Target, an alpha/beta hydrolase from Mycobacterium intracellulare: MNAGRAPRAGEHPCCHRISGLCAPVIATLYPVRRMVFVGGLLPVPGHSFVEHLAANPDAITFPEPQEQGTGPFGLTWESVREGFYHDCPESMARHAFSELRHQAFTVFTERCPISRWPDTPSIYVLMRDDRAVGESWARRNAIGRIGARVVELDGGHSPFFARPAELSAVLLSLDDPDMLKLQLR

Starting design, a 66-residue minibinder: METPKEKLQRVLAEQGGNLPLDPNVRKALDDPDATYKDEVDAMLDWPKRNDLEGKTLVFPAHPFYQ

Computed backbone of the complex, before any changes:
Amino acid sequence: MNAGRAPRAGEHPCCHRISGLCAPVIATLYPVRRMVFVGGLLPVPGHSFVEHLAANPDAITFPEPQEQGTGPFGLTWESVREGFYHDCPESMARHAFSELRHQAFTVFTERCPISRWPDTPSIYVLMRDDRAVGESWARRNAIGRIGARVVELDGGHSPFFARPAELSAVLLSLDDPDMLKLQLR
Amino acid sequence: METPKEKLQRVLAEQGGNLPLDPNVRKALDDPDATYKDEVDAMLDWPKRNDLEGKTLVFPAHPFYQ
């Protein structure tokens, strides 16, 4: 089958942001059968993530730059490679770094605009070697706070890039052929 | 005819290096003044337009928590 690509508005390699912070809010406004988090951060209803992070500093393990870098928020190549893309081919990681963009910080600083976590079932896919989101924090919050089922995956922060076949196997085990429509165009 | 399994594999392969964004979602994510609600509303537009009521939605981690 042809691997060629039609031009798309999103040919630009802009990654999906913090979609995990929006997910439970979406679930209160739209009938969602189930949420699947591929790693990432989990918001706290009624509170900002910055407040949560102050009390839970193990949530973010992303390596701090040793010097001011040229990326967004002063990120360096070394920090981005280590934190986001350590298990990706270098050429892909360098391309992603060159395309990093400043993004709105409001989903971190504003209170999550729901009063409680929705009853919607959740699955959290935990990447064992994630160097950006702490494993202990992820287990504690996915299991203890939101009651999600945890499914483990080898590798780092970016399995869509590094391990698409293994990620697809996990997602297919969830027995829902329509699960990725949010991510199609 | 592409099976659901083949479709999932194709979508993951296409998104592994270049993630196409709905233009409304991209606009909201690029706006430094966008509110939490603005980003939710933009992300909500996609499942509504595609009639994804009652489906499983997948939320990938983002490398840009800036």

The site runs along a target helix containing S19, C22 and I26, through a loop bearing Y30, and onto the strand from R34 to V38. Target residues T106 to P113 and F160 to L172 form neighbouring patches. The binder lays its fourth helix against the target helix and pairs its own strand with the target's. All structures and binding outcomes here come from computation, and none has been measured.

Target residues are marked as such, and all others belong to the binder. Each mutant is built on the running best and compared with it.

## Mutant 1: K55Y

Q: Is binding predicted to be tighter or looser after K55Y?

A: Looser. K55, on the binder's strand, makes a backbone hydrogen bond with target R33 and a salt bridge with target D178. Tyrosine has no positive charge to offer the aspartate, which may contribute, but the mutant cannot be placed reliably enough to tell. The starting design stays.

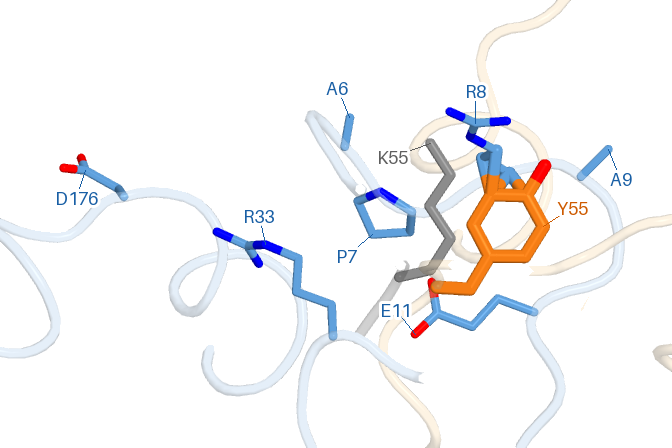
K55Y near target R33 and D176, with the old side chain gray, the new one orange and target residues blue. Dashes in these pictures mark polar contacts in a single prediction; the description keeps to bonds found in a majority of the models.

## Mutant 2: F59L

Q: Would F59L be expected to bind less well than the running best?

A: Yes, less well. F59 extends from the strand onto target A23, I26 and M35. Leucine keeps the backbone bonds to target V36 and V38 and still meets A23, but trades the other two side-chain partners for target S19 and F37. Its shape may fit this largely nonpolar spot less well. F59 remains.

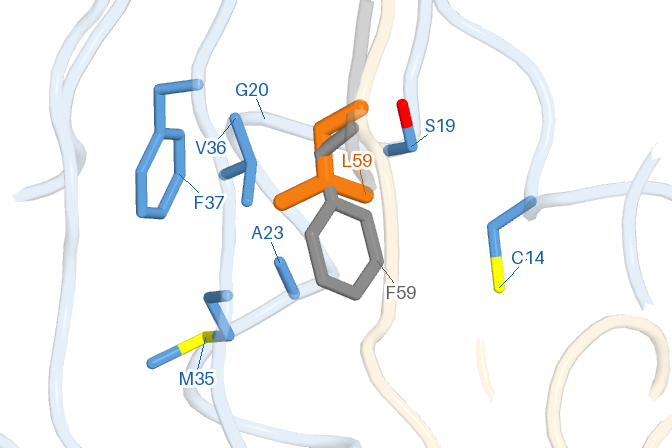
F59L with target S19, A23, M35 and F37.

## Mutant 3: P23Q

Q: What is the expected outcome of P23Q relative to the running best?

A: Binding is likely improved. Neither residue at this position in the third helix keeps a lasting contact with the target. The binder shifts, bringing P63 onto target H16, while K5 and L8 leave target L172 and L12 leaves target S168. These contacts do not explain the gain, though glutamine may let the helix settle differently than rigid proline does. P23Q becomes the running best.

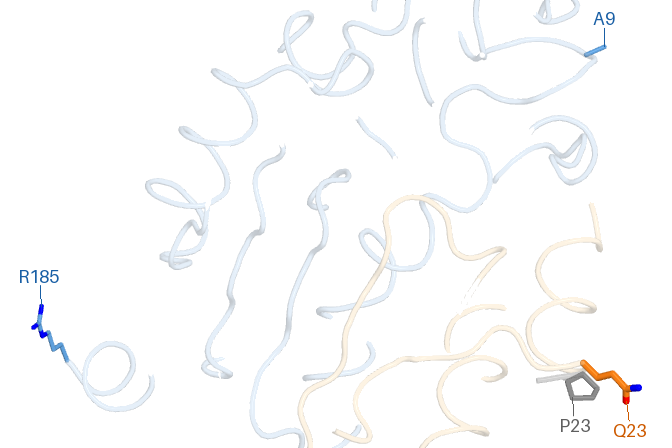
P23Q with target A9 and R185.

## Mutant 4: Y36M

Q: Is Y36M predicted to disrupt association with the target?

A: Yes, it impairs the modelled association. Y36, in the fourth helix, nestles among target L21, C22, V107 and E110 to P113, and hydrogen bonds to the backbone of target L21. Methionine retains only the contact with target P113 and a backbone bond to target E110. The pocket seems to reward a broad ring with a polar tip, and a flexible thioether supplies neither. Y36 is kept.

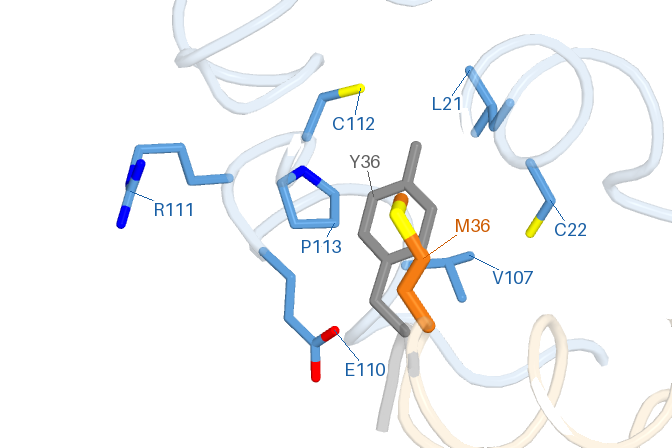
Y36M with target L21, C22, V107 and E110 to P113.

## Mutant 5: Y65Q

Q: Which is predicted to bind more strongly, Y65Q or the running best?

A: The running best. Y65, in the binder's tail, rests against target E99 and F161. Glutamine finds no lasting partner, and E53 also loses its packing against target Y30. An aromatic face probably holds the tail down better than a flexible amide does, and the tyrosine stays.

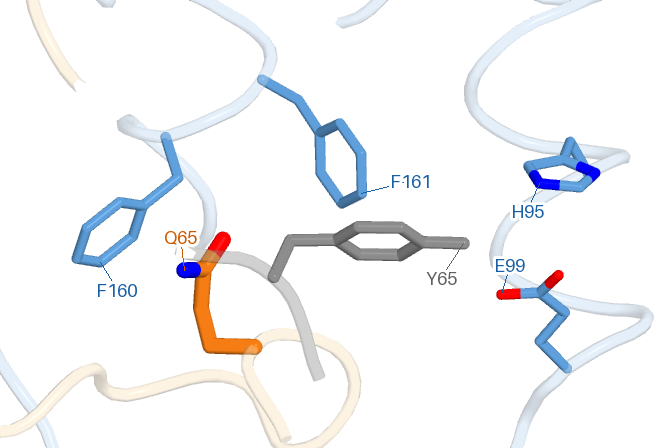
Y65Q with target H95, E99, F160 and F161.

## Mutant 6: F59S

Q: Is predicted binding increased, decreased or unchanged by F59S?

A: Greatly decreased. In the running best, F59 covers target S19, A23 and M35. Serine preserves the strand pairing, touches target F37 and hydrogen bonds to the backbone of target G20, but gives up the ring's contacts. The binder moves, and K48 and E53 no longer lie against target Y30. A new hydrogen bond apparently cannot repay the loss of nonpolar surface here. The substitution is dropped.

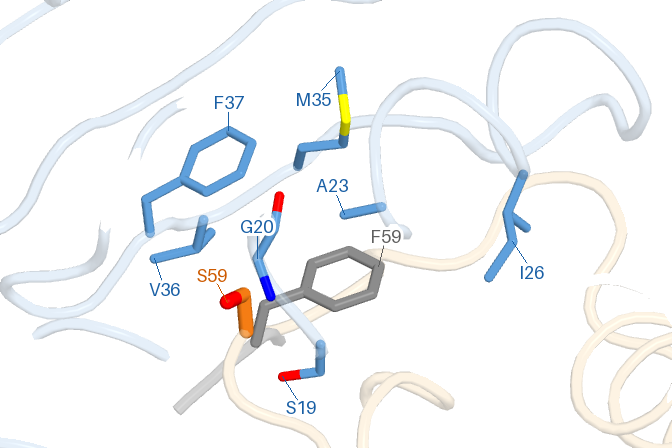
F59S with target S19, G20, A23, M35 and F37.

## Mutant 7: P60V/A61L/P63L

Q: Is modelled binding tighter or looser after P60V/A61L/P63L?

A: Neither, really. All three sit just beyond the strand, and the binder repositions around them. V60 meets target L171 in place of target S19 and F160. L61 takes up backbone bonds with target V36 and V38 and packs against target I18, G20, A23 and F37, much as F59 does in the running best. L63 exchanges target H16 for target L41 and H157.

Meanwhile, Y36 loses its hydrogen bond to target L21. Gains and losses may cancel, and the running best is unchanged.

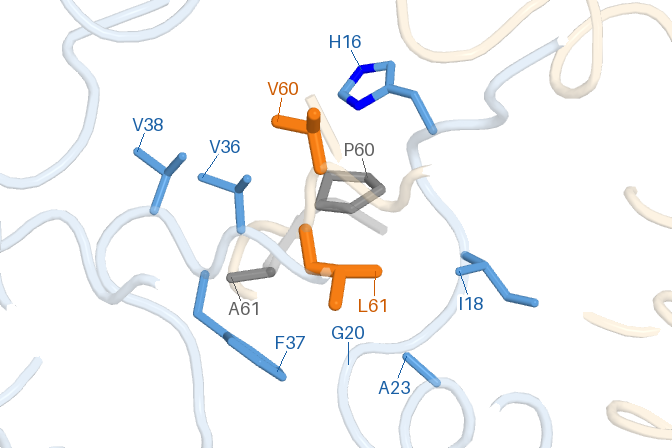
A61L and P60V near target I18, A23, V36 and V38, with the old binder overlaid on the new pose.

## Mutant 8: V11W/L52A/K55P

Q: Would V11W/L52A/K55P be expected to bind less well than the running best?

A: Yes, far less well, and no dependable bound arrangement emerges. Before the change, V11 in the first helix touches target L171 and L172, while the backbones of L52 and K55 bond to target Y30 and R33. Tryptophan could crowd the leucines, and proline lacks the backbone NH used in strand pairing. No single substitution can be blamed, and none is kept.

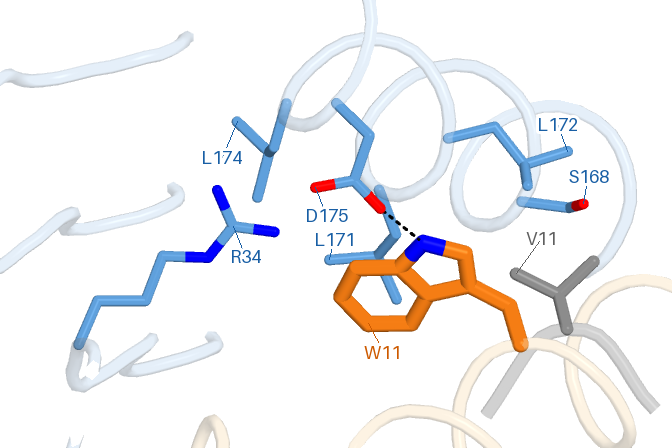
V11W with target S168, L171 and L172.

## Mutant 9: T35N

Q: How is T35N expected to bind relative to the running best?

A: Binding is likely much impaired, and the mutant's placement is uncertain. T35 only grazes target T106 and E110, so its contacts do not account for so large a loss. It lies just before the fourth helix, where threonine can cap a helix and might help position Y36. Asparagine can cap helices too, so this explanation is tentative. T35 stays.

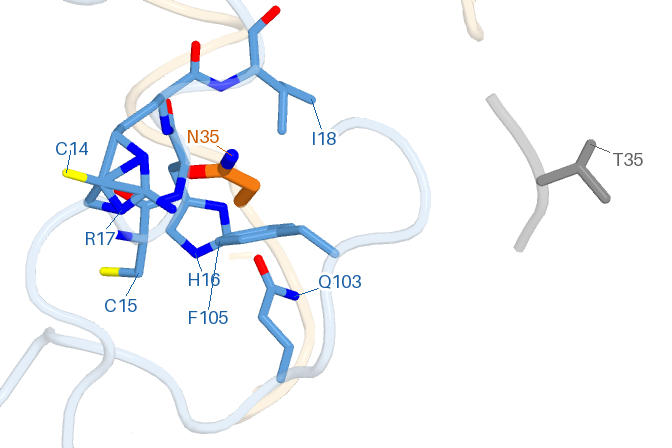
T35N near target H16, R17, Q103 and F105, with the mutant overlaid on the earlier design's pose.

## Mutant 10: K5L

Q: Does K5L disrupt the predicted association?

A: No, it is essentially unaffected. K5, in the first helix, just brushes target P164, and leucine brushes target F160 as well. A nonpolar side chain presumably earns little when it buries so little surface. The running best retains K5.

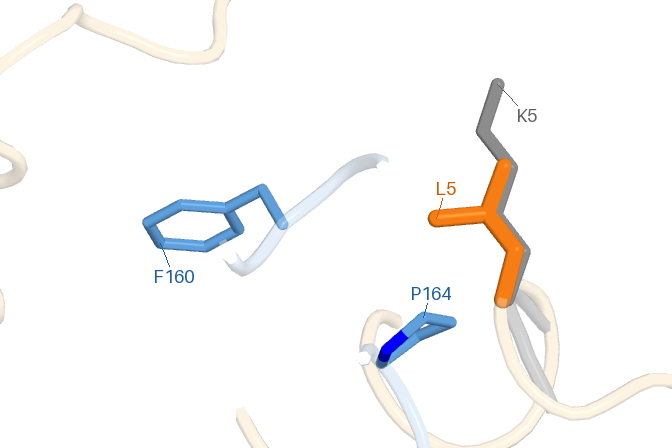
K5L with target F160 and P164.

## Mutant 11: D51N/T56V/F64W

Q: Which should bind more strongly in the model, D51N/T56V/F64W or the running best?

A: The running best. Loop position 51 only skims target Y30 with either side chain. On the strand, valine lacks the hydroxyl of T56, and the hydrogen bond to target R34 disappears, along with packing against target V36. In the tail, F64 lies on target E99 and L100, whereas tryptophan merely grazes target F161. Either loss could matter, and the set is discarded.

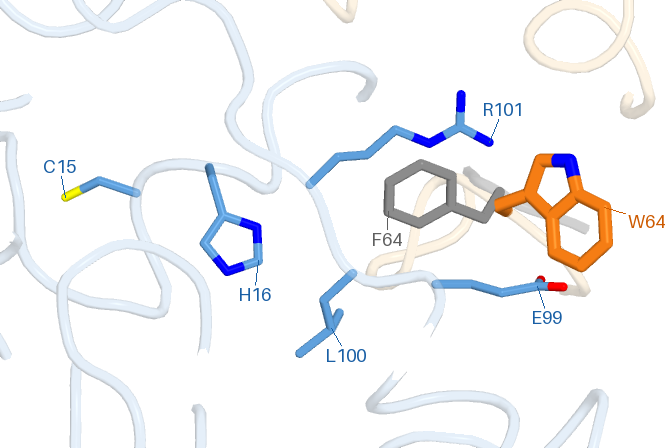
F64W with target E99, L100 and R101.

## Mutant 12: P60L

Q: Does P60L increase, decrease or leave unchanged the computed binding?

A: It decreases it. P60, just past the strand, packs against target F160 and makes a backbone bond to target S19. Leucine keeps the former and adds target V38, but loses the bond. The binder shifts, pulling L12 off target F160 and L171. That rearrangement may be the cost, since mutant 7 also loses the bond yet holds level with its other substitutions. P60 remains.

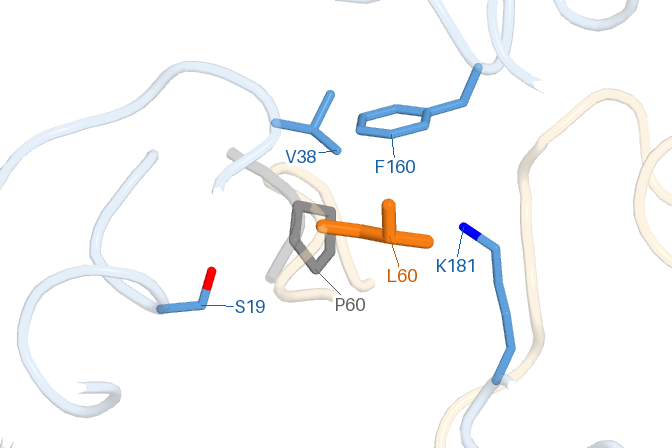
P60L with target S19, V38 and F160.

## Mutant 13: F59V

Q: Is binding expected to be tighter or looser after F59V?

A: About the same. Valine keeps the strand pairing and the contact with target A23, and trades target S19 and M35 for target F37. Nearby L57 now reaches target A23 and M35, perhaps making up for the missing ring.

Size alone cannot explain this position, since the larger leucine fares worse, although on the starting design. Valine is nonpolar, unlike serine, and its branching suits a strand better than leucine's does, which may reconcile the results. With no gain, F59 stays.

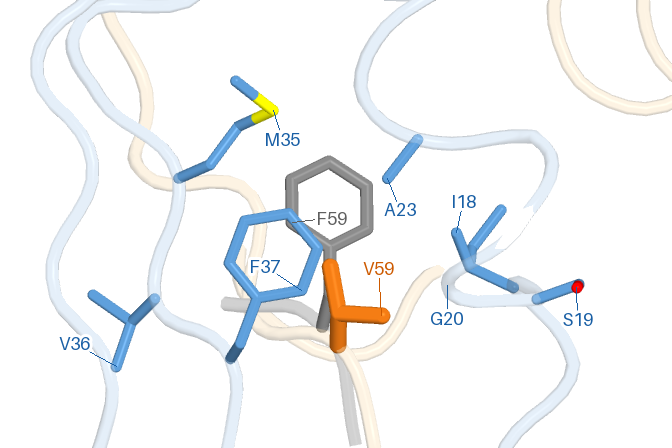
F59V with target S19, A23, M35 and F37.

## Mutant 14: P47L

Q: Would P47L be predicted to bind less well than the running best?

A: No, it would bind better. Both residues, late in the fourth helix, pack against target Y30 and bond to it through the backbone. Elsewhere, P32 replaces A34 in hydrogen bonding to target T106 and Y36 gains target V25, while P60 loses its bond to target S19. Leucine may relax the helix and cover the tyrosine ring more comfortably. P47L joins P23Q in the running best.

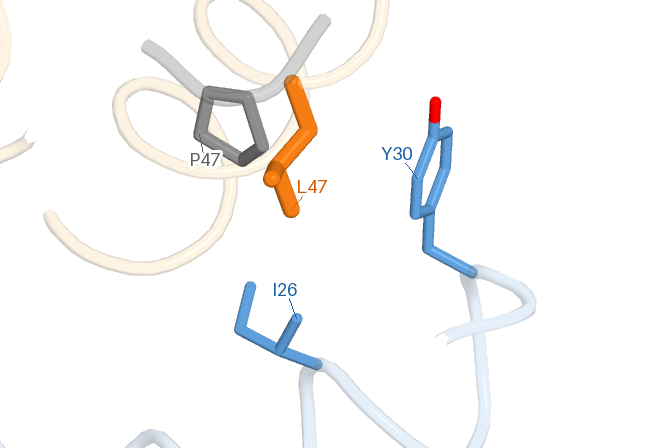
P47L with target I26 and Y30.

## Mutant 15: D33E/E53N/L57Y

Q: What outcome is expected for D33E/E53N/L57Y against the running best?

A: Binding is likely impaired. Loop position 33 stays at the fringe, near target T106. N53 keeps its backbone bond to target Y30 but, being shorter than glutamate, no longer packs against it. Y57 repeats leucine's contact with target V32 and its strand pairing. The binder shifts and P32 loses its bonds to target T106. The cause cannot be narrowed to one substitution, and all are dropped.

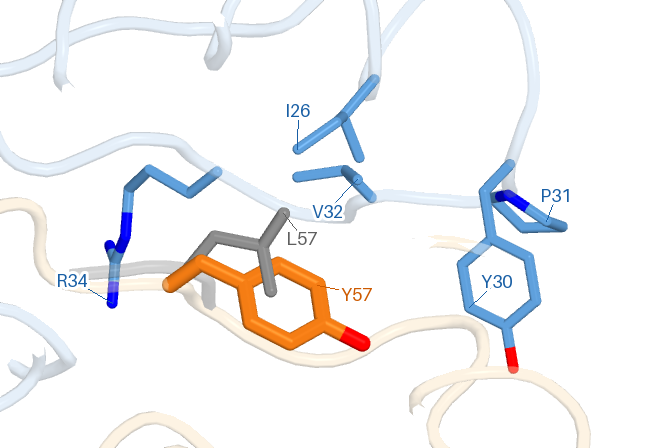
L57Y with target Y30, P31, V32 and R34.

## Mutant 16: D30E/E39L/F64Y

Q: Does D30E/E39L/F64Y disrupt association in the model?

A: No, it promotes association. D30, in the third helix, scarcely reaches target H102, while the longer glutamate lies against the oppositely charged target R101. L39, in the fourth helix, keeps the contacts of E39 with target C22 and V107, replacing a charge with hydrocarbon beside these nonpolar residues. F64 by now only grazes target F160, whereas Y64 rests on target E99. Each change is plausibly helpful, but none is tested alone. All three enter the running best.

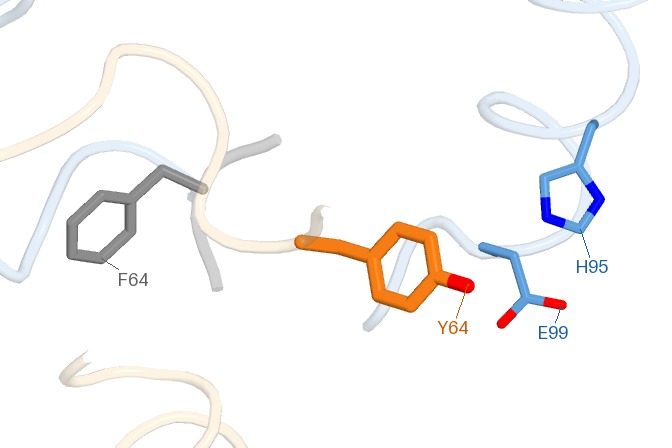
F64Y with target H95 and E99, the old binder overlaid on the new pose.

## Mutant 17: K7E

Q: Which has the stronger predicted binding, K7E or the running best?

A: Neither; they look equivalent. K7, in the first helix, lightly touches target S168 and L172, and glutamate settles against target S168. Neither partner is charged, which may be why reversing the charge matters so little. K7 is retained.

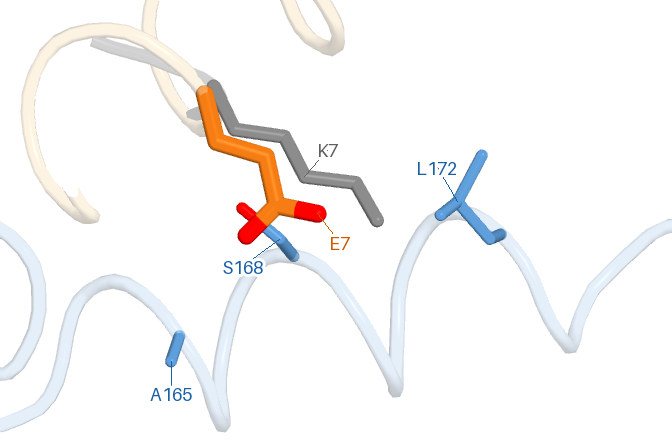
K7E with target A165, S168 and L172.

## The resulting design

The best design overall is mutant 16, which carries P23Q/D30E/E39L/P47L/F64Y. It is predicted to bind far better than the start, with a confidently modelled interface.

Final sequence: METPKEKLQRVLAEQGGNLPLDQNVRKALEDPDATYKDLVDAMLDWLKRNDLEGKTLVFPAHPYYQ

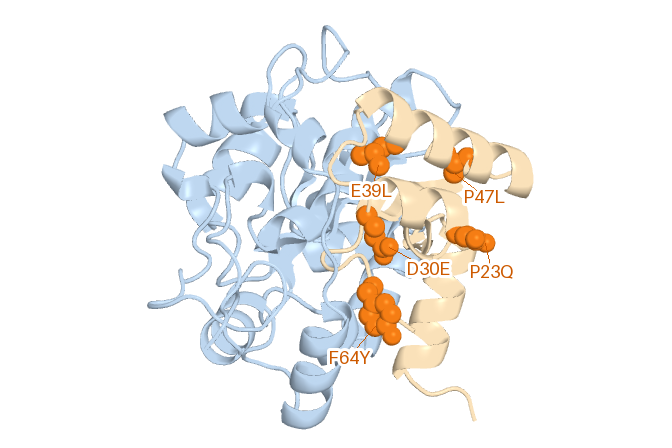
The final complex, with the target pale blue, the binder pale orange and side chains that differ from the start as orange spheres.

## What the target wants

The predictions favor a binder whose strand, K55 to F59, pairs with the backbone of target R33 to V38. Position 59 needs a nonpolar side chain near target A23, with phenylalanine and valine doing about equally well. Along the fourth helix, they favor tyrosine at 36, filling the pocket between target L21 and P113, and leucine at 47 against target Y30. L39, V40, M43 and L44 complete this nonpolar face, while L8, V11 and L12 cover the patch around target F160 and L171.

At the edges, the predictions favor glutamine over proline at 23, tyrosine over glutamine at 65, and E30, L39 and Y64 as a group. The changes tried at 5 and 7 make little difference. The models argue against serine or leucine at 59, methionine at 36, tyrosine at 55 and leucine at 60. They also strongly disfavor asparagine at 35, so a residue with little target contact is not always free to change.